Fitting a minibinder to a plant thioesterase domain

The surface that the binder covers is a patch of β-strands with loops at its margins, on a thioesterase domain-containing protein from flowering plants (Mesangiospermae). The strands display isoleucine and valine side chains among polar residues and an arginine. The binder is a miniprotein of 81 residues. The structures and all effects on binding are a prediction model's guesses, presumably sensible but never measured.

Target sequence: MDRSSLSSSSSSSSNRERLDVALHSFGFEFGEMSPQRVTGRLLVNPMCLQPFKVLHGGISALISESMASLGAHLASGLQRVAGIQLSINHVKSANLGDLILAEATPSSIGKTIQVWDVRIWKLSDPSNTESSKSLVSSSRVTLICNLPVPDHAKEAIENLRSQAKL

Starting binder sequence: MTPEEQVLARFASFRGAPIKAAPIRLDDGREDVAVVFVFRLEPDVPPRYAVLDPDGVEIDHSSDDPALRALVERLIAEARQ

Co-folded model of the target and the binder:
């Protein structure tokens, strides 16, 4: 179940790399992970390409959904979350060998609904992390948090929440 | 398009569960109309609600607003059938 999988994997850096198995399989690496900001990067490789040999827009959407979900999870005090809407504008292509950088930040954190913005850039020089960057895509992700629990489990959840130190 | 229709359109295909929305003017001095959005993620869980602007962003609100409480109770009852 969700809770047992999360609790077994959350305590090490290798488990951070497994936070999204599909993204990990494409070579995506999470960076900062906080209630205010989630970052990551991907070196565009052949597994990421669409037929015209640029980064597949579906990979950008997967990155956006995954980063926003993780951010919302952290910002809600580790509550269960569910993505309910994703919109994405694809601004520029990214080519094989480009280093893309992604950042998710909240635009609204409500008790039930969160909205996260995810921006994906590519570096003008993949070998120089200080080089200028250009926007590849911009996304808005809406998530529901604080999902309902059965009445008989409510006390156990409140006890867990009080121990989470958020 | 009405504010409640905008919210419903934004979430219209959400999980196939029944959803309800209705407009309200909150008792907090704002001039614009808010939307009470009632949803159920799964058939066997109680319905939940949020108060949103027409863009689907949650609005902070008083839990003691009697008009809001009455509307939420009505919409939740309608969502349970």
């Amino acid at each position: 179940m969700d809770r047992s999988s999360l609790s077994s994997s959350s305590s090490s850096s290798s488990n951070r790399e497994r936070l999204d198995v599909a993204l990990h399989s494409f070579g995506f690496e999470f960076g900062e992970m906080s209630p205010q900001r989630v970052t990551g990067r991907l070196l565009v490789n052949p597994m990421c390409l669409q037929p015209f040999k640029v980064l597949h827009g579906g990979i950008s959407a997967l990155i956006s959904e995954s980063m926003a979900s993780l951010g919302a999870h952290l910002a809600s005090g580790l509550q269960r979350v569910a993505g309910i809407q994703l919109s994405i504008n694809h601004v520029k292509s990214a080519n094989l060998g480009d280093l893309i950088l992604a950042e998710a930040t909240p635009s609204s954190i409500g008790k039930t609904i969160q909205v996260w913005d995810v921006r994906i850039w590519k570096l003008s020089d993949p070998s120089n992390t200080e080089s200028s960057k250009s926007l590849v895509s911009s996304s808005r992700v809406t998530l529901i948090c604080n999902l309902p629990v059965p009445d008989h489990a409510k006390e156990a959840i409140e006890n867990l929440r009080s121990q989470a130190k958020l | 398009m009405t504010p409640e229709e905008q919210v419903l359109a934004r979430f219209a295909s959400f999980r196939g569960a029944p959803i309800k929305a209705a407009p309200i003017r909150l008792d907090d001095g704002r001039e614009d109309v808010a939307v009470v959005f009632v949803f159920r993620l799964e058939p066997d869980v109680p319905p939940r609600y949020a108060v949103l602007d027409p863009d689907g962003v949650e609005i902070d609100h008083s839990s003691d607003d009697p008009a809001l409480r009455a509307l939420v109770e009505r919409l939740i009852a309608e969502a349970r059938q």

In the starting complex, binder F11 and F14 lie against target I84, and F11 also reaches target Q85 and T142. Binder F39 and L41 cover target I144, while binder R48 and E58 hydrogen-bond to the backbone of two target loops. Each mutant is built from and compared with the parent, meaning the best design so far. All mutations are in the binder.

1. Incorporating Y49→N is predicted to boost affinity. The position lies in the third strand, and both tyrosine and asparagine only graze target T112, so local contacts do not explain the gain. The differences appear elsewhere. Binder R15 settles against target I84 and forms a backbone-to-backbone hydrogen bond with it, binder F14 reaches target Q85, and binder R10 no longer sits near the like charge of target R140. These changes may outweigh the contacts that binder F11 loses with target I84 and T142. The mutant becomes the parent.

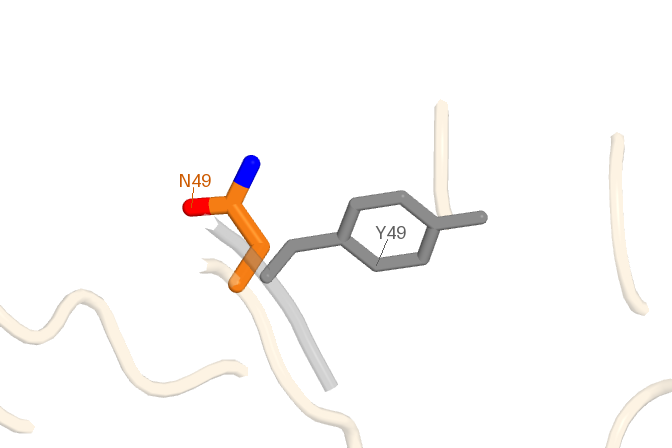
The site of Y49→N, with the old side chain gray and the new one orange; target residues, blue in the close-ups, are too distant to appear here. These views use one predicted model apiece and draw its polar contacts as dashes; only those that persist from model to model count as bonds in the text.

2. The binder with R10→L is predicted to underperform the parent. R10, in the first helix, has no steady partner in the parent, and leucine merely brushes target Q85. Binder F11 regains target I84 and T142, and binder F39 meets target T112, but binder R15 loses its hold on target I84 and binder F14 leaves target Q85. Giving up a backbone hydrogen bond for rearranged packing appears to be a poor exchange in this setting. The parent is unchanged.

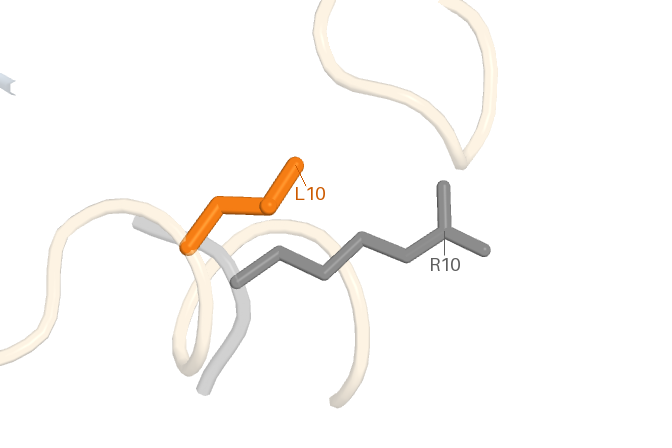
R10→L, with the old binder laid onto the new pose and no target residue near enough to draw.

3. Once G56→I is made, the binder is expected to grip the target far more loosely than the parent does. G56 sits in a loop that skims target I113, V115 and R140. With isoleucine there, the binder can no longer be placed on the target with confidence. Glycine takes little room and allows backbone angles that a β-branched residue resists, so the mutation probably distorts the loop. G56 stays.

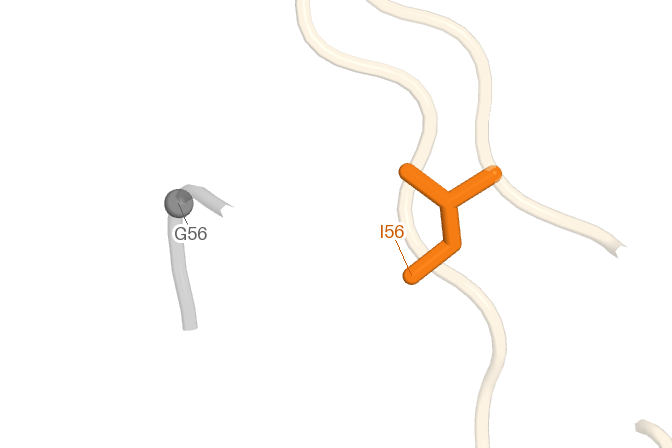
G56→I, with the mutant laid onto the parent's pose and no target residue near enough to draw.

4. Incorporating E42→D/R48→E/V57→E is predicted to reduce affinity sharply. In the parent, loop residue E42 forms a salt bridge with target R80, R48 in the third strand hydrogen-bonds to the backbone of target N146, and loop residue V57 lightly touches target S108, V115 and R140. The mutant has no dependable binding arrangement. Aspartate shortens the reach toward target R80, and glutamate cannot donate a hydrogen bond as arginine does, but the effects of the three mutations cannot be separated. None is kept.

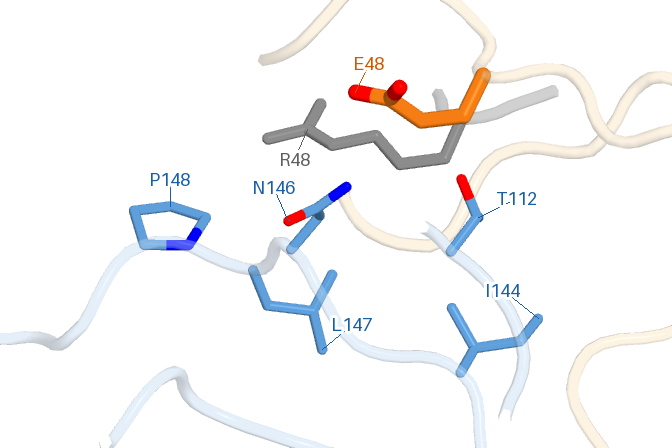
R48→E, shown with target T112, I144, N146, L147 and P148.

5. The binder with A50→S falls short of the parent in predicted affinity. The methyl group of A50, in the third strand, rests on target T112, and with serine the binder's placement becomes uncertain. A plausible reason is that the added hydroxyl must shed water in a snug contact without finding a hydrogen-bond partner in return. Alanine is retained.

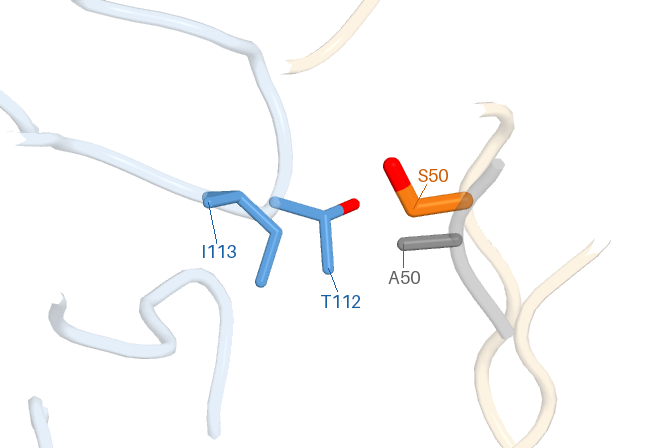
A50→S, shown with target T112 and I113.

6. Once R10→L/V45→I/V57→R is made, the binder is expected to grip the target more tightly than the parent does. L10 lightly touches target Q85 and R140. At loop position 45, valine contacts target P148, and the larger isoleucine reaches target L147 as well. R57 lies against target S108, which valine only grazes, although it brings a positive charge near target R140. Binder F11 also gains target I84, Q85 and T142, while binder R15 loses its backbone hydrogen bond. Since R10→L alone is unfavorable, the benefit presumably comes from one or both of the other mutations, or from the combination. All three pass into the new parent.

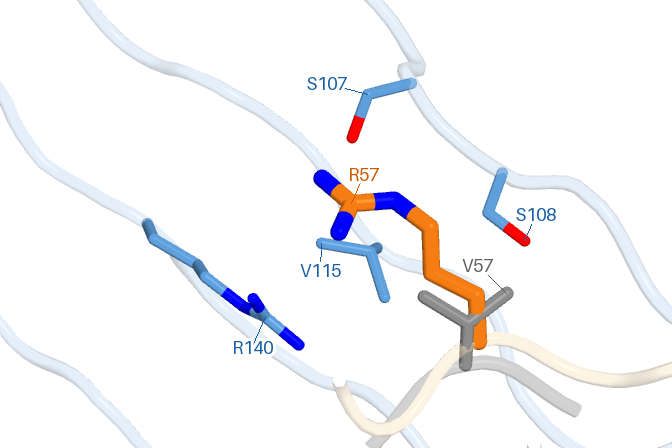
V57→R, shown with target S107, S108, V115 and R140.

7. Incorporating R57→S is predicted to reduce affinity greatly. Serine removes the like-charge pairing with target R140, but it scarcely reaches target S108. In addition, binder F37 in the second strand loses its contacts with target I84, I113 and I144. The long arginine side chain may therefore help seat the binder as a whole, a benefit that seems to exceed any cost of repulsion. R57 remains.

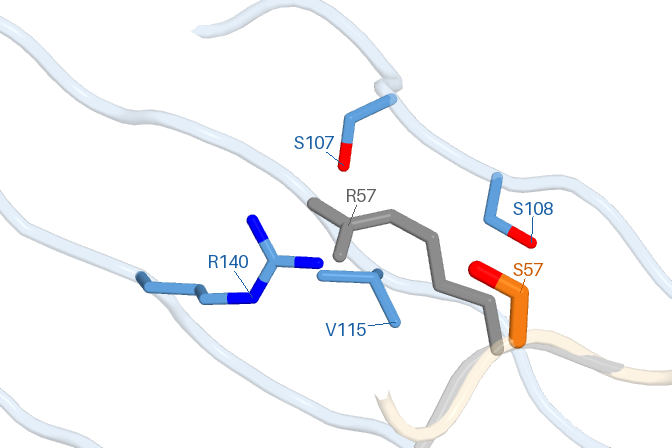
R57→S, shown with target S107, S108, V115 and R140.

8. The binder with F39→W/R48→K/G56→D is computed to underperform the parent by a wide margin. In the parent, F39 in the second strand covers target I144 and L147, R48 lies along target I144 and N146 while bonding to the latter's backbone, and G56 passes close to target I113, V115 and R140. No reliable complex emerges for the mutant. Tryptophan may be too bulky, lysine lacks arginine's flat array of hydrogen-bond donors, and aspartate may strain the loop at the glycine. Any of these could be responsible, and all three mutations are discarded.

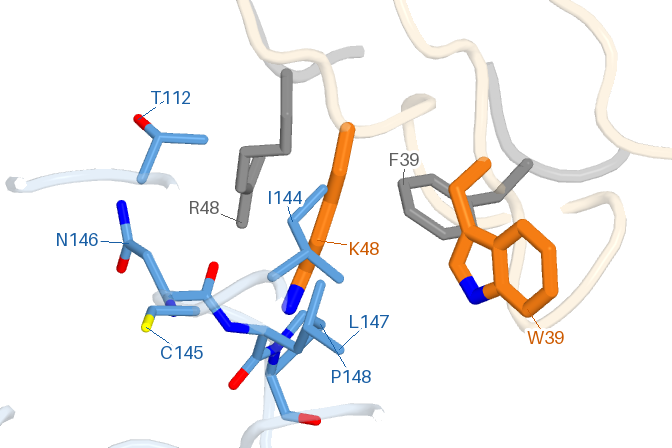
R48→K and F39→W, laid onto the parent's pose, with target T112, I144, C145, N146, L147 and P148.

9. Once P18→S is made, the binder is expected to hold the target far more tightly than the parent does. Position 18 lies in the first strand, and neither residue makes steady contact with the target, so the contacts do not account for the result. Proline lacks a backbone NH and often fits poorly in a β-strand, so serine may improve the sheet that supports the binding face. This mutant becomes the parent.

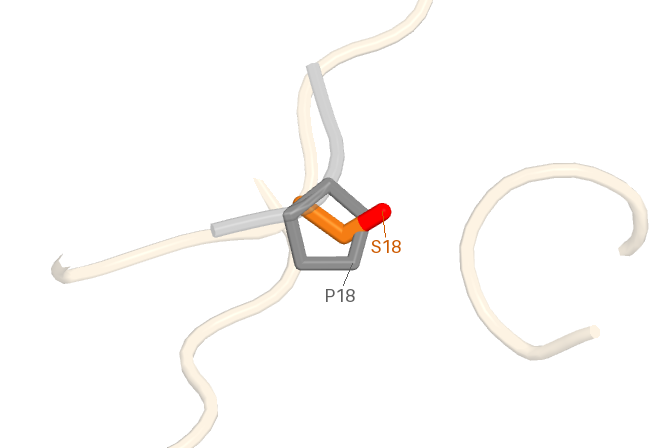
P18→S, with no target residue near enough to draw.

10. Incorporating D55→A/R57→E/E58→K causes a large drop in predicted affinity. All three positions belong to one loop. In the current parent, D55 makes a salt bridge and a backbone hydrogen bond to target R140, and R57 hydrogen-bonds to target S107 while lying across target S108 and V115. E58 nestles against target G110 and T112 and bonds to the backbone of target K111, T112 and I113. The mutant, with one charge removed and two reversed, finds no well-defined position. Glutamate at 57 might seem a good partner for target R140, but any such attraction fails to rescue the combination. The parent stands.

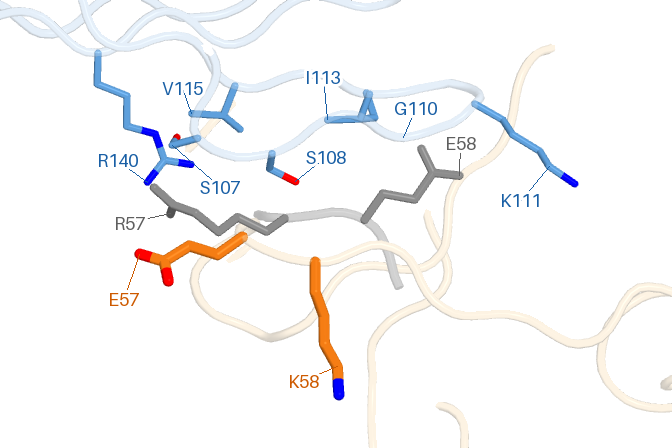
E58→K and R57→E, laid onto the parent's pose, with target S107, S108, G110, K111, I113, V115 and R140.

11. The binder with R57→I trails far behind the parent in modelled affinity. Its location on the target is uncertain, so no new contacts can be assigned. Isoleucine is hydrophobic enough to suit target V115, but its side chain cannot hydrogen-bond to target S107. Because earlier parents dock with the similar valine here, that bond is unlikely to be an absolute requirement. Arginine's reach and polar tip more probably give the better fit in this parent, and it is kept.

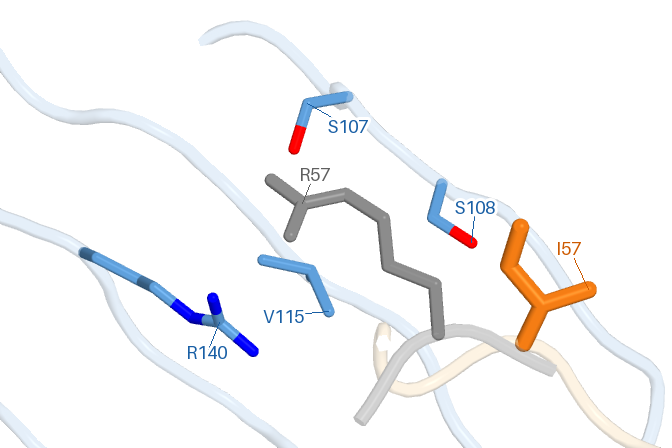
R57→I, laid onto the parent's pose, with target S107, S108, V115 and R140.

12. Once D55→Y is made, the binder is expected to grip the target much more loosely than the parent does. The mutation replaces the salt-bridge partner of target R140 with a large neutral ring, and no trustworthy complex results. The lost charge is a likely cause, particularly as D55 may ease the repulsion between binder R57 and target R140, although crowding could also contribute. D55 stays.

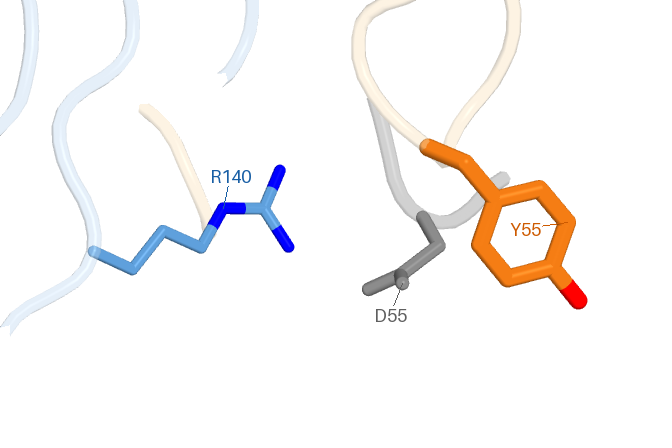
D55→Y, laid onto the parent's pose, with target R140.

13. Incorporating E58→D is predicted to reduce affinity severely. The charge is preserved and the side chain is only one methylene shorter, yet the binder loses its well-defined placement. Glutamate bonds to the backbone of target K111, T112 and I113, and such hydrogen bonds depend closely on distance and direction. Aspartate probably cannot carry its carboxylate far enough into that target loop. E58 is retained.

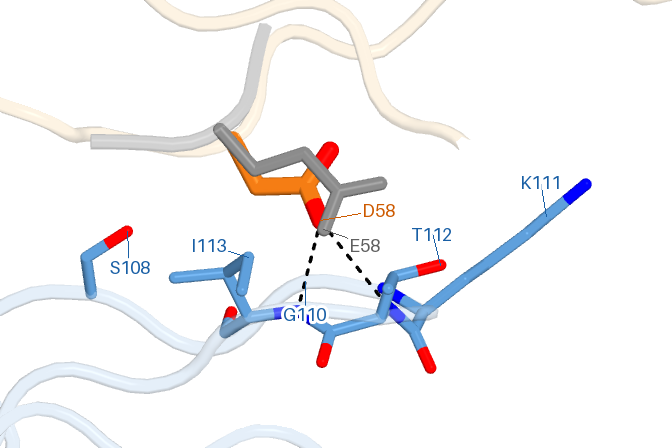
E58→D, shown with target S108, G110, K111, T112 and I113.

14. The binder with I45→L is predicted to underperform the parent by a long way. I45 rests against target P148, whereas the leucine mutant cannot be positioned reliably. The two side chains have the same size but branch at different carbons, and valine, which earlier parents tolerate, shares isoleucine's β-branch. Shape may thus matter here, though one small contact hardly explains so large a loss. I45 remains.

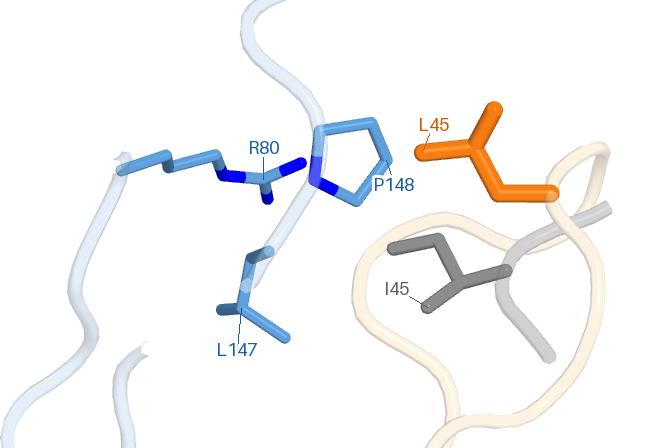
I45→L, laid onto the parent's pose, with target R80, L147 and P148.

15. Once F14→M/F39→A/R57→K is made, the modelled grip on the target is far looser than the parent's. Methionine at loop position 14 keeps the contact with target I84. Alanine at 39 only grazes target I144, where phenylalanine covers both that residue and target L147. Lysine at 57 still lies on target S108 but gives up target S107 and V115. Binder L10 also leaves target Q85, and binder F37 leaves target I84 and I144. A thinner hydrophobic contact and a less secure loop may both contribute, and no single mutation can be blamed. The parent is kept.

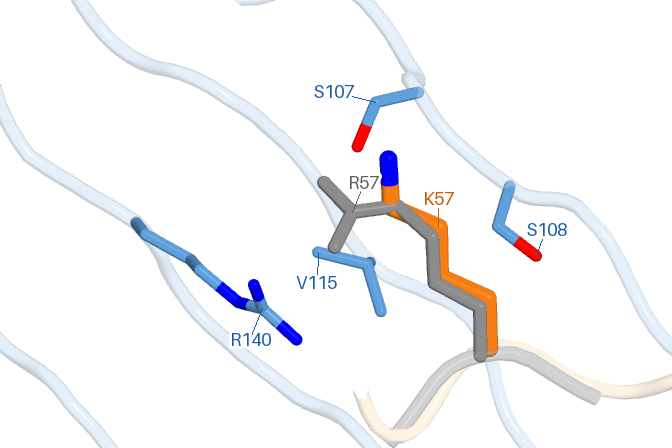
R57→K, shown with target S107, S108, V115 and R140.

The best design overall is mutant 9, which carries R10→L/P18→S/V45→I/Y49→N/V57→R. Its interface is modelled with confidence, and it is predicted to bind far better than the starting design.

Final binder sequence: MTPEEQVLALFASFRGASIKAAPIRLDDGREDVAVVFVFRLEPDIPPRNAVLDPDGREIDHSSDDPALRALVERLIAEARQ

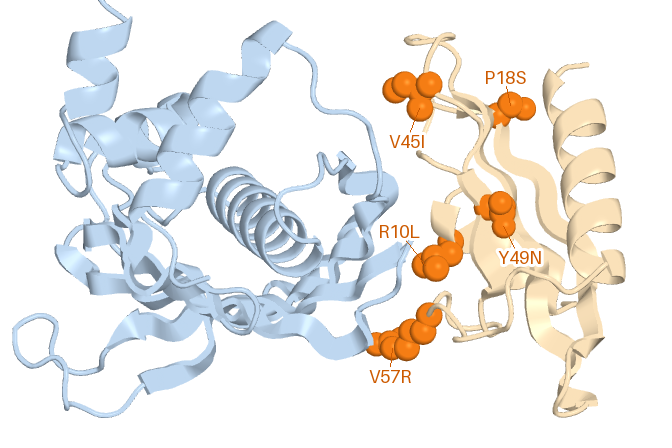
The whole final complex, with the target pale blue, the binder pale orange and the side chains that differ from the start as orange spheres.

On this target, the predictions favor a binder with a broad nonpolar center and precisely placed polar groups around it. In the center, binder F11, F14, F37, F39 and L52 cover target I84, I113, I144 and L147. A small nonpolar residue at binder position 50 suits target T112, and a β-branched one at 45 appears to suit target P148. At one edge, binder R48 bonds to the backbone of target N146 and binder E42 pairs with target R80, although neither is tested alone.

The binder loop from 55 to 58 is especially sensitive. The predictions favor aspartate at 55 for target R140, glycine at 56, arginine at 57 for target S107, S108 and V115, and glutamate at 58 for the backbone of target K111 to I113. They also favor serine over proline at 18 and asparagine over tyrosine at 49, although these side chains contribute little direct contact. They disfavor bulk at 55 or 56, serine or isoleucine at 57, and even such conservative exchanges as serine at 50, leucine at 45 and aspartate at 58.